The binder covers a largely hydrophobic patch of the target, formed by helical residues and neighbouring loops, with charged side chains at its edges. The target is a response regulator receiver and histidine kinase protein from Leeuwenhoekiella, possibly represented here by just one domain. All structures and binding effects described are computed predictions, not experimental measurements.

Target: MIATKEAHILTVDDNPVNLFLINTIVKKILPDAQIYQAKSGTEALEIYNTNTLHLIFMDIKLPDLNGYEVIQLIRKAEQEERTPIIVVSANNSSDPQQAHLIDGYLEKPIKYDALESILAEKL

Starting 64-residue minibinder: NPPLSDEEKAEEMARLADKLAKKYEKGEISEEYLREIMRREYRKFLESDEDVEVAVENFIKIIQ

Binder helix 1 lies against target N15, P16, V17, F20 and L21, while helix 3 covers target T24, I25, K28 and P109 to D113. All mutations are in the binder. Each mutant is compared with the parent sequence, the best design up to that point.

## Mutant 1: M13A/E50F

Binder M13 packs against target V17, F20 and L21, and E50 rests on target P109. The mutant scores far below the parent sequence. No reliable pose emerges. Alanine probably leaves the hydrophobic patch underfilled, though the bulky phenylalanine may also contribute.

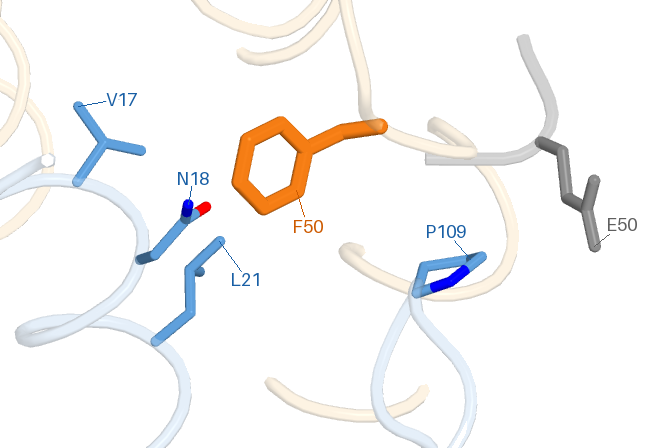
E50F, overlaid on the parent pose near target V17, L21 and P109, with the old side chain gray, the new one orange and target residues blue. In every panel, a dashed line is a polar contact in that particular model; the text goes by what most predictions agree on, which may be fewer bonds.

## Mutant 2: E7K/M13I

Binder E7 touches target P16 and forms a salt bridge with target K39, while M13 covers the patch around target F20. The predicted effect is strongly negative, and the binder's placement becomes uncertain. Lysine would face a like charge, and branched isoleucine may lack methionine's flexible reach.

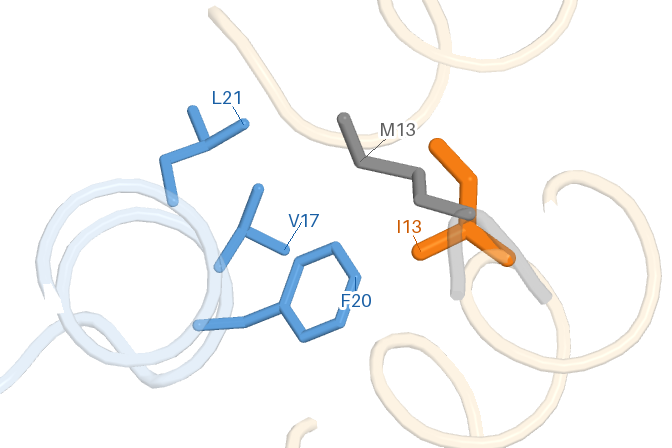
M13I beside target V17, F20 and L21.

## Mutant 3: D6G/N58L

Binder D6 lies against target N15 and P16. N58 packs against target I25, K111 and Y112 and hydrogen bonds to the backbone of I110 and Y112. This pair is predicted to impair binding severely, leaving no dependable pose. Leucine's side chain cannot make those hydrogen bonds, and glycine may loosen helix 1.

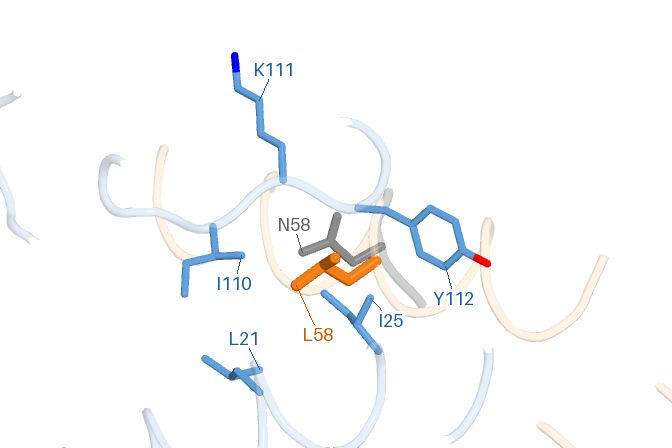
N58L, overlaid on the parent pose near target I25, I110, K111 and Y112.

## Mutant 4: E7D/N58A

Binder E7 pairs with target K39, and N58 bonds to the target loop's backbone. The mutant ranks far lower, with its position unresolved. Since aspartate keeps the negative charge, removal of the N58 amide is the likelier cause.

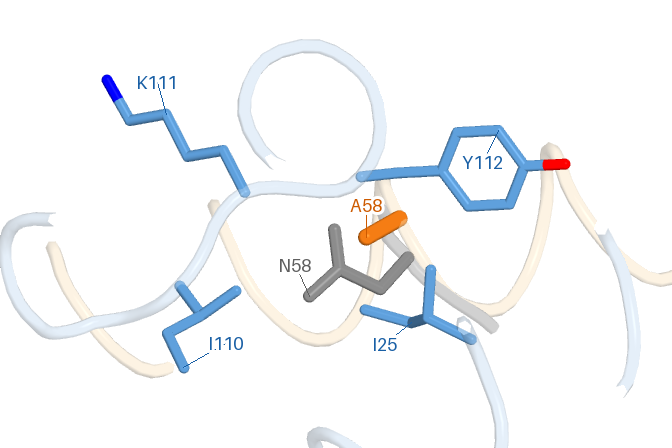
N58A, overlaid on the parent pose near target I25, I110, K111 and Y112.

## Mutant 5: K9R/V54S

Binder K9 only grazes target V17, whereas V54 packs against target P109 and K111. These mutations are predicted to weaken binding greatly, and no convincing complex forms. Small, polar serine may cover the proline poorly, although arginine's part cannot be separated.

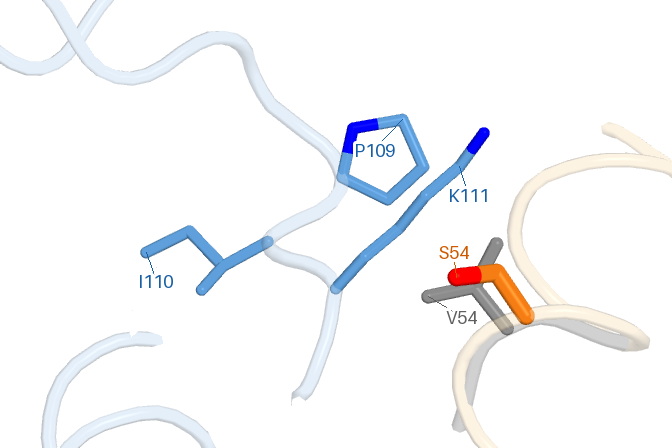
V54S, overlaid on the parent pose near target P109, I110 and K111.

## Mutant 6: D6N/D51E

Binder D6 contacts target N15 and P16, and D51 just brushes target P109. The pair is predicted to improve binding, and this mutant becomes the parent sequence. N6 keeps both contacts without the charge, while the longer E51 packs against P109. Either that extra reach or the neutral amide could account for the gain.

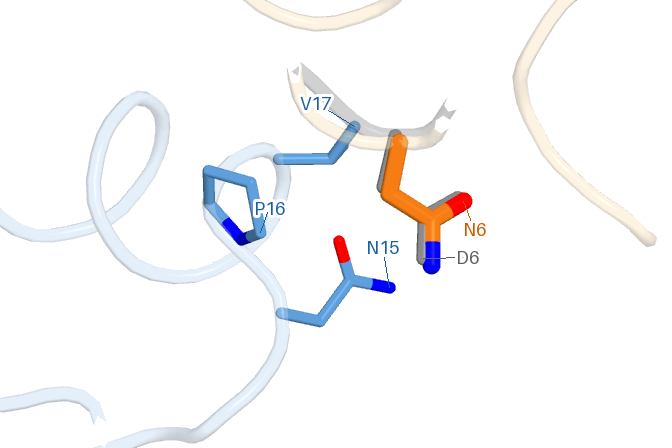
D6N beside target N15, P16 and V17.

## Mutant 7: Y33E/S48T

Neither Y33, in binder helix 2, nor S48, in a binder loop, makes consistent contact with the target. The mutant scores above the parent sequence and replaces it. The new residues also stay off the interface, so contacts do not explain the result.

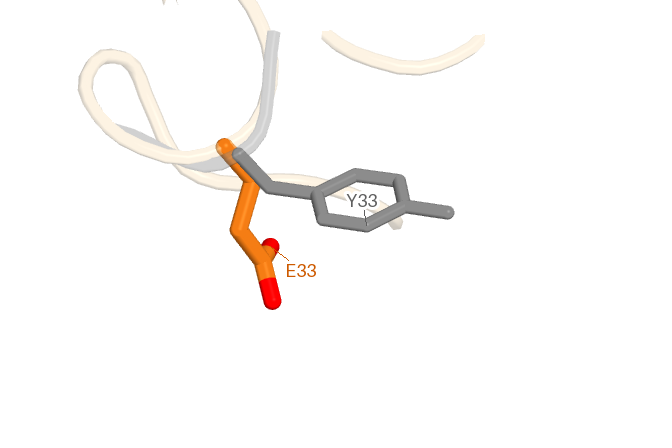
Y33E, with no target residue near enough to be drawn.

## Mutant 8: A14V/L46K

Binder A14 sits against target F20, and loop residue L46 lightly touches target V17 and L21. The predicted effect is negative and large. V14 still meets F20, and K46 grazes only V17. Elsewhere, binder M13 loses target F20, I62 loses target K28, and N58 trades target I25 for L21. A branched residue in helix 1 or a charge beside the hydrophobic patch may disturb the fit.

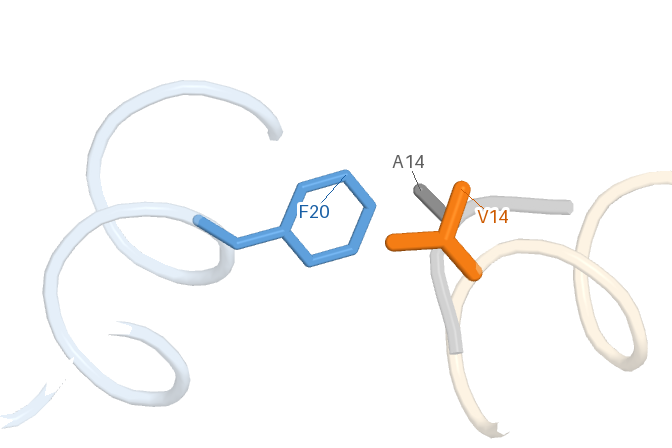
A14V beside target F20.

## Mutant 9: E7Y/Q64L

Binder E7 contacts target P16 and K39, and the terminal Q64 makes a backbone hydrogen bond to target K28. The mutant ranks lower. Y7 loses the salt bridge and only skims P16, while L64 loses the hydrogen bond and hardly reaches K28. Losing either polar link could explain the decline.

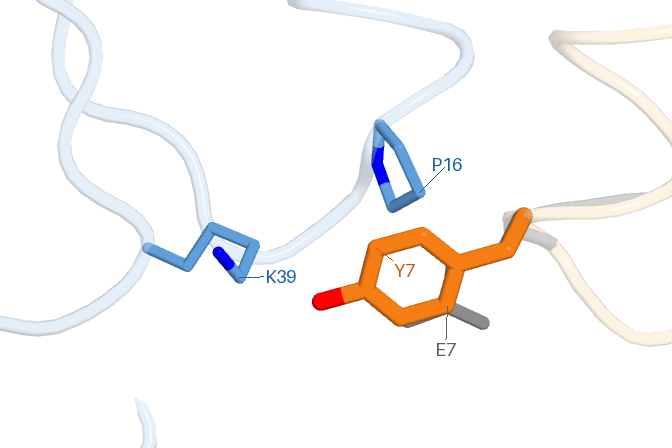
E7Y near target P16 and K39.

## Mutant 10: A10Y/N58I

Binder A10 fits against target P16 and V17, and N58 bonds to the backbone of target I110 and Y112. The mutations are predicted to weaken binding. The binder adopts a different pose, with Y10 on target L21, I25 and Y112, and I58 on target F20, N23, K27 and I35. Tyrosine is probably too large for the original site, and isoleucine lacks the amide that held the loop.

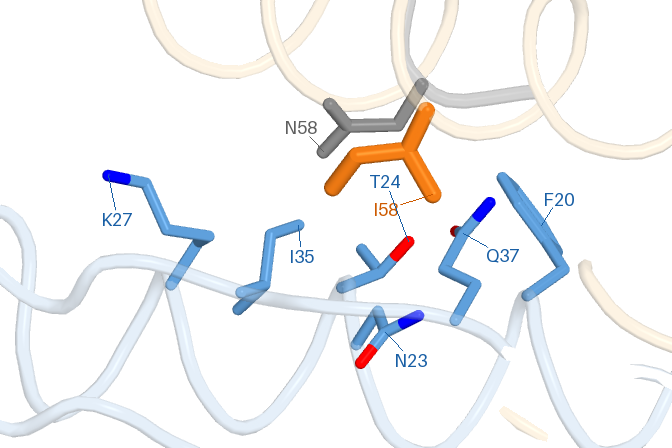
N58I near target F20, N23, K27 and I35, with the old binder overlaid on the new pose.

## Mutant 11: Y42W/I62D

Binder Y42, in helix 2, marginally contacts target F20. I62 packs against target T24, I25, K28 and Y112, with a backbone hydrogen bond to K28. The mutant scores well below the parent sequence and cannot be placed reliably. Aspartate would bring a charge into a mostly nonpolar site, and tryptophan may add crowding.

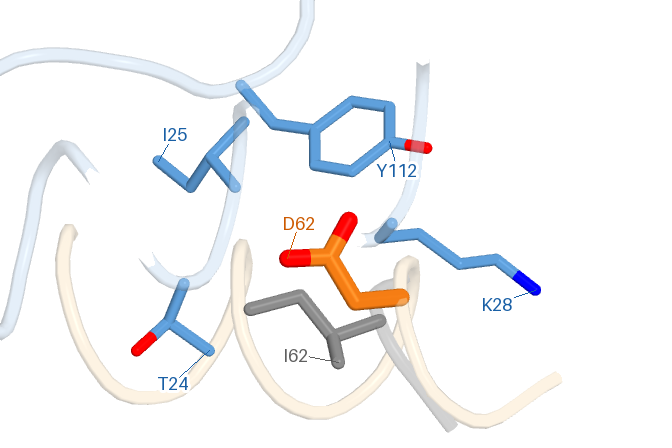
I62D, overlaid on the parent pose near target T24, I25, K28 and Y112.

## Mutant 12: E7W/N58S

Binder E7 supplies the salt bridge to target K39, and N58 the hydrogen bonds to target I110 and Y112. Together the mutations are predicted to impair binding sharply, and no trustworthy pose results. Tryptophan cannot form the salt bridge, and serine, although polar, is probably too short to replace asparagine.

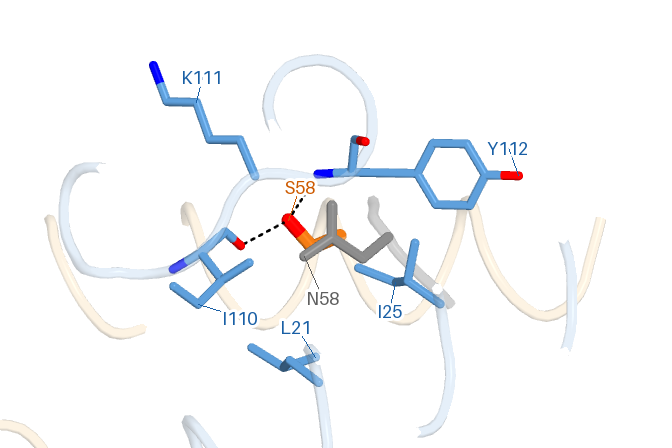
N58S near target L21, I25, I110, K111 and Y112.

## Mutant 13: Y42E/K61E

Binder Y42 grazes target F20, while K61 lies on target Y112 and forms a salt bridge with target D113. The mutant ranks much lower. E61 keeps the Y112 contact but loses the bridge, E42 has no lasting target contact, and binder Q64 loses its bond to target K28. Repulsion from D113 is a plausible cause, alongside the loss of the aromatic ring at 42.

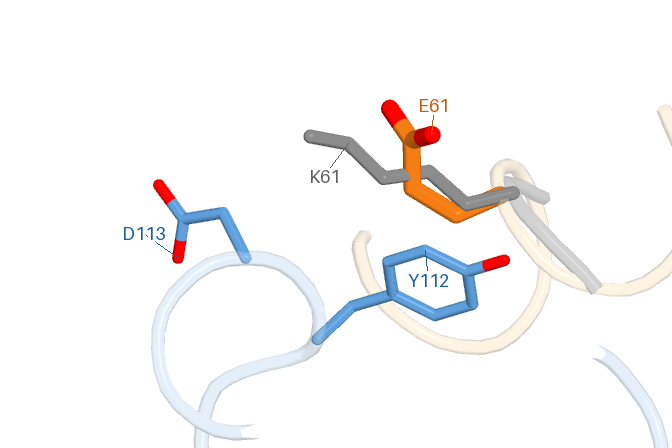
K61E beside target Y112 and D113.

## Mutant 14: E7D/A14R

Binder E7 contacts target P16 and K39, and A14 touches target F20. Predicted binding is essentially unchanged, and the parent sequence is kept. D7 retains both contacts, including the salt bridge, suggesting that charge matters more than length here. R14 still packs on F20, perhaps through its flexible aliphatic stem.

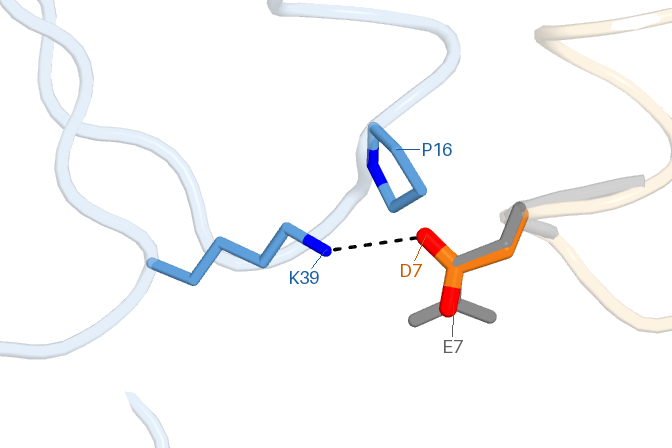
E7D beside target P16 and K39.

## Mutant 15: E51M/I62V

In the current parent sequence, binder E51 only brushes target P109, while I62 sits among target T24, I25, K28 and Y112. The mutant scores about level and is not carried forward. M51 remains peripheral. V62 keeps all the packing partners but loses the backbone hydrogen bond to K28, so a smaller hydrophobic residue appears sufficient.

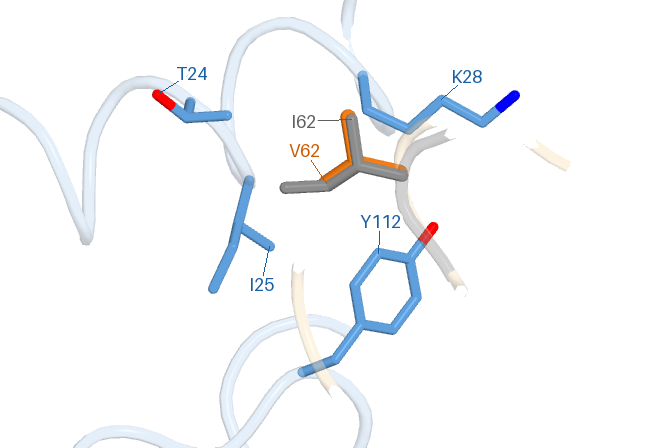
I62V among target T24, I25, K28 and Y112.

## Mutant 16: Y42H/I62V

Binder Y42 lies at the edge of target F20, and I62 fills the site between target I25 and Y112. The predicted effect is negative. V62 packs as in mutant 15, H42 makes no persistent target contact, and binder Q64 loses its bond to target K28. Because I62V was tolerated alongside E51M, Y42H is the likelier cause, perhaps through altered packing within the binder.

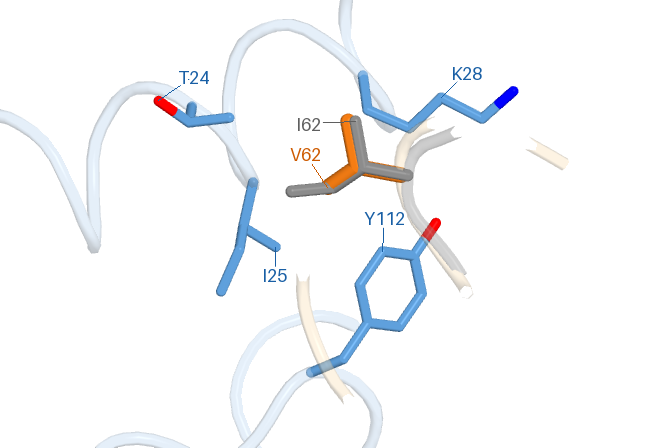
I62V beside target T24, I25, K28 and Y112.

## Mutant 17: K9V/V54M

Binder K9 has slight contact with target V17, and V54 rests on target P109 and K111. This mutant falls far below the parent sequence in rank, without a credible pose. Methionine may be too long for the space beside the loop. However, both mutants at 54 also replace K9, so neither position can be singled out.

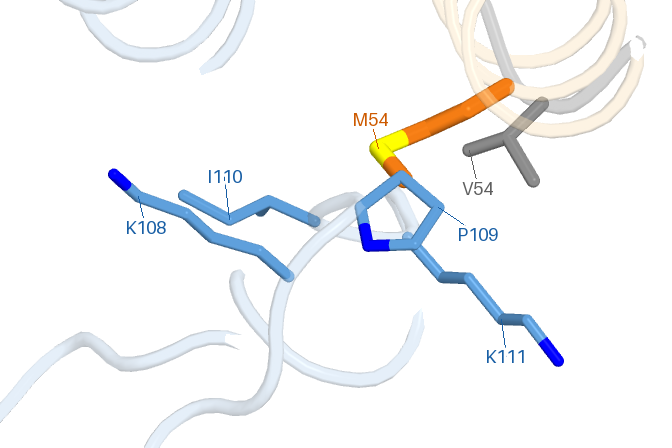
V54M, overlaid on the parent pose near target K108, P109, I110 and K111.

## Final design and target preferences

The best design is mutant 7, carrying D6N/Y33E/S48T/D51E. It ranks far higher than the starting design and has a confidently predicted interface.

Final sequence: NPPLSNEEKAEEMARLADKLAKKYEKGEISEEELREIMRREYRKFLETDEEVEVAVENFIKIIQ

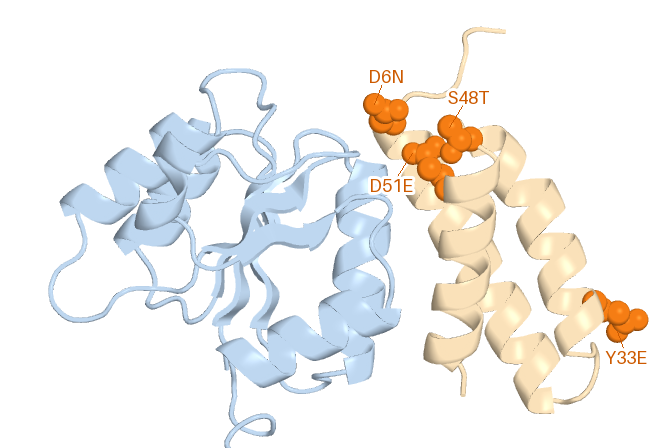
The final complex, with the target pale blue, the binder pale orange and side chains that differ from the start as orange spheres.

Because mutations came in pairs, preferences at individual positions are inferences. On binder helix 1, the predictions favor a small residue at 10 against target P16 and V17, and methionine at 13 against target V17 and F20. Position 7 suits an acidic residue facing target K39, and asparagine fits at 6. Alanine or arginine appears acceptable at 14.

On helix 3, they favor asparagine at 58 for the backbone of target I110 and Y112, as every mutant replacing it ranks lower. They also favor valine at 54 against target P109, lysine at 61 opposite target D113, and isoleucine or valine at 62. Away from the main contacts, E33, T48 and E51 accompany the gains, and K9, Y42 and L46 are best retained. The changes to avoid are charge reversal at either salt bridge, bulk at 10, a shorter side chain at 13, charge at 62 and loss of the amide at 58.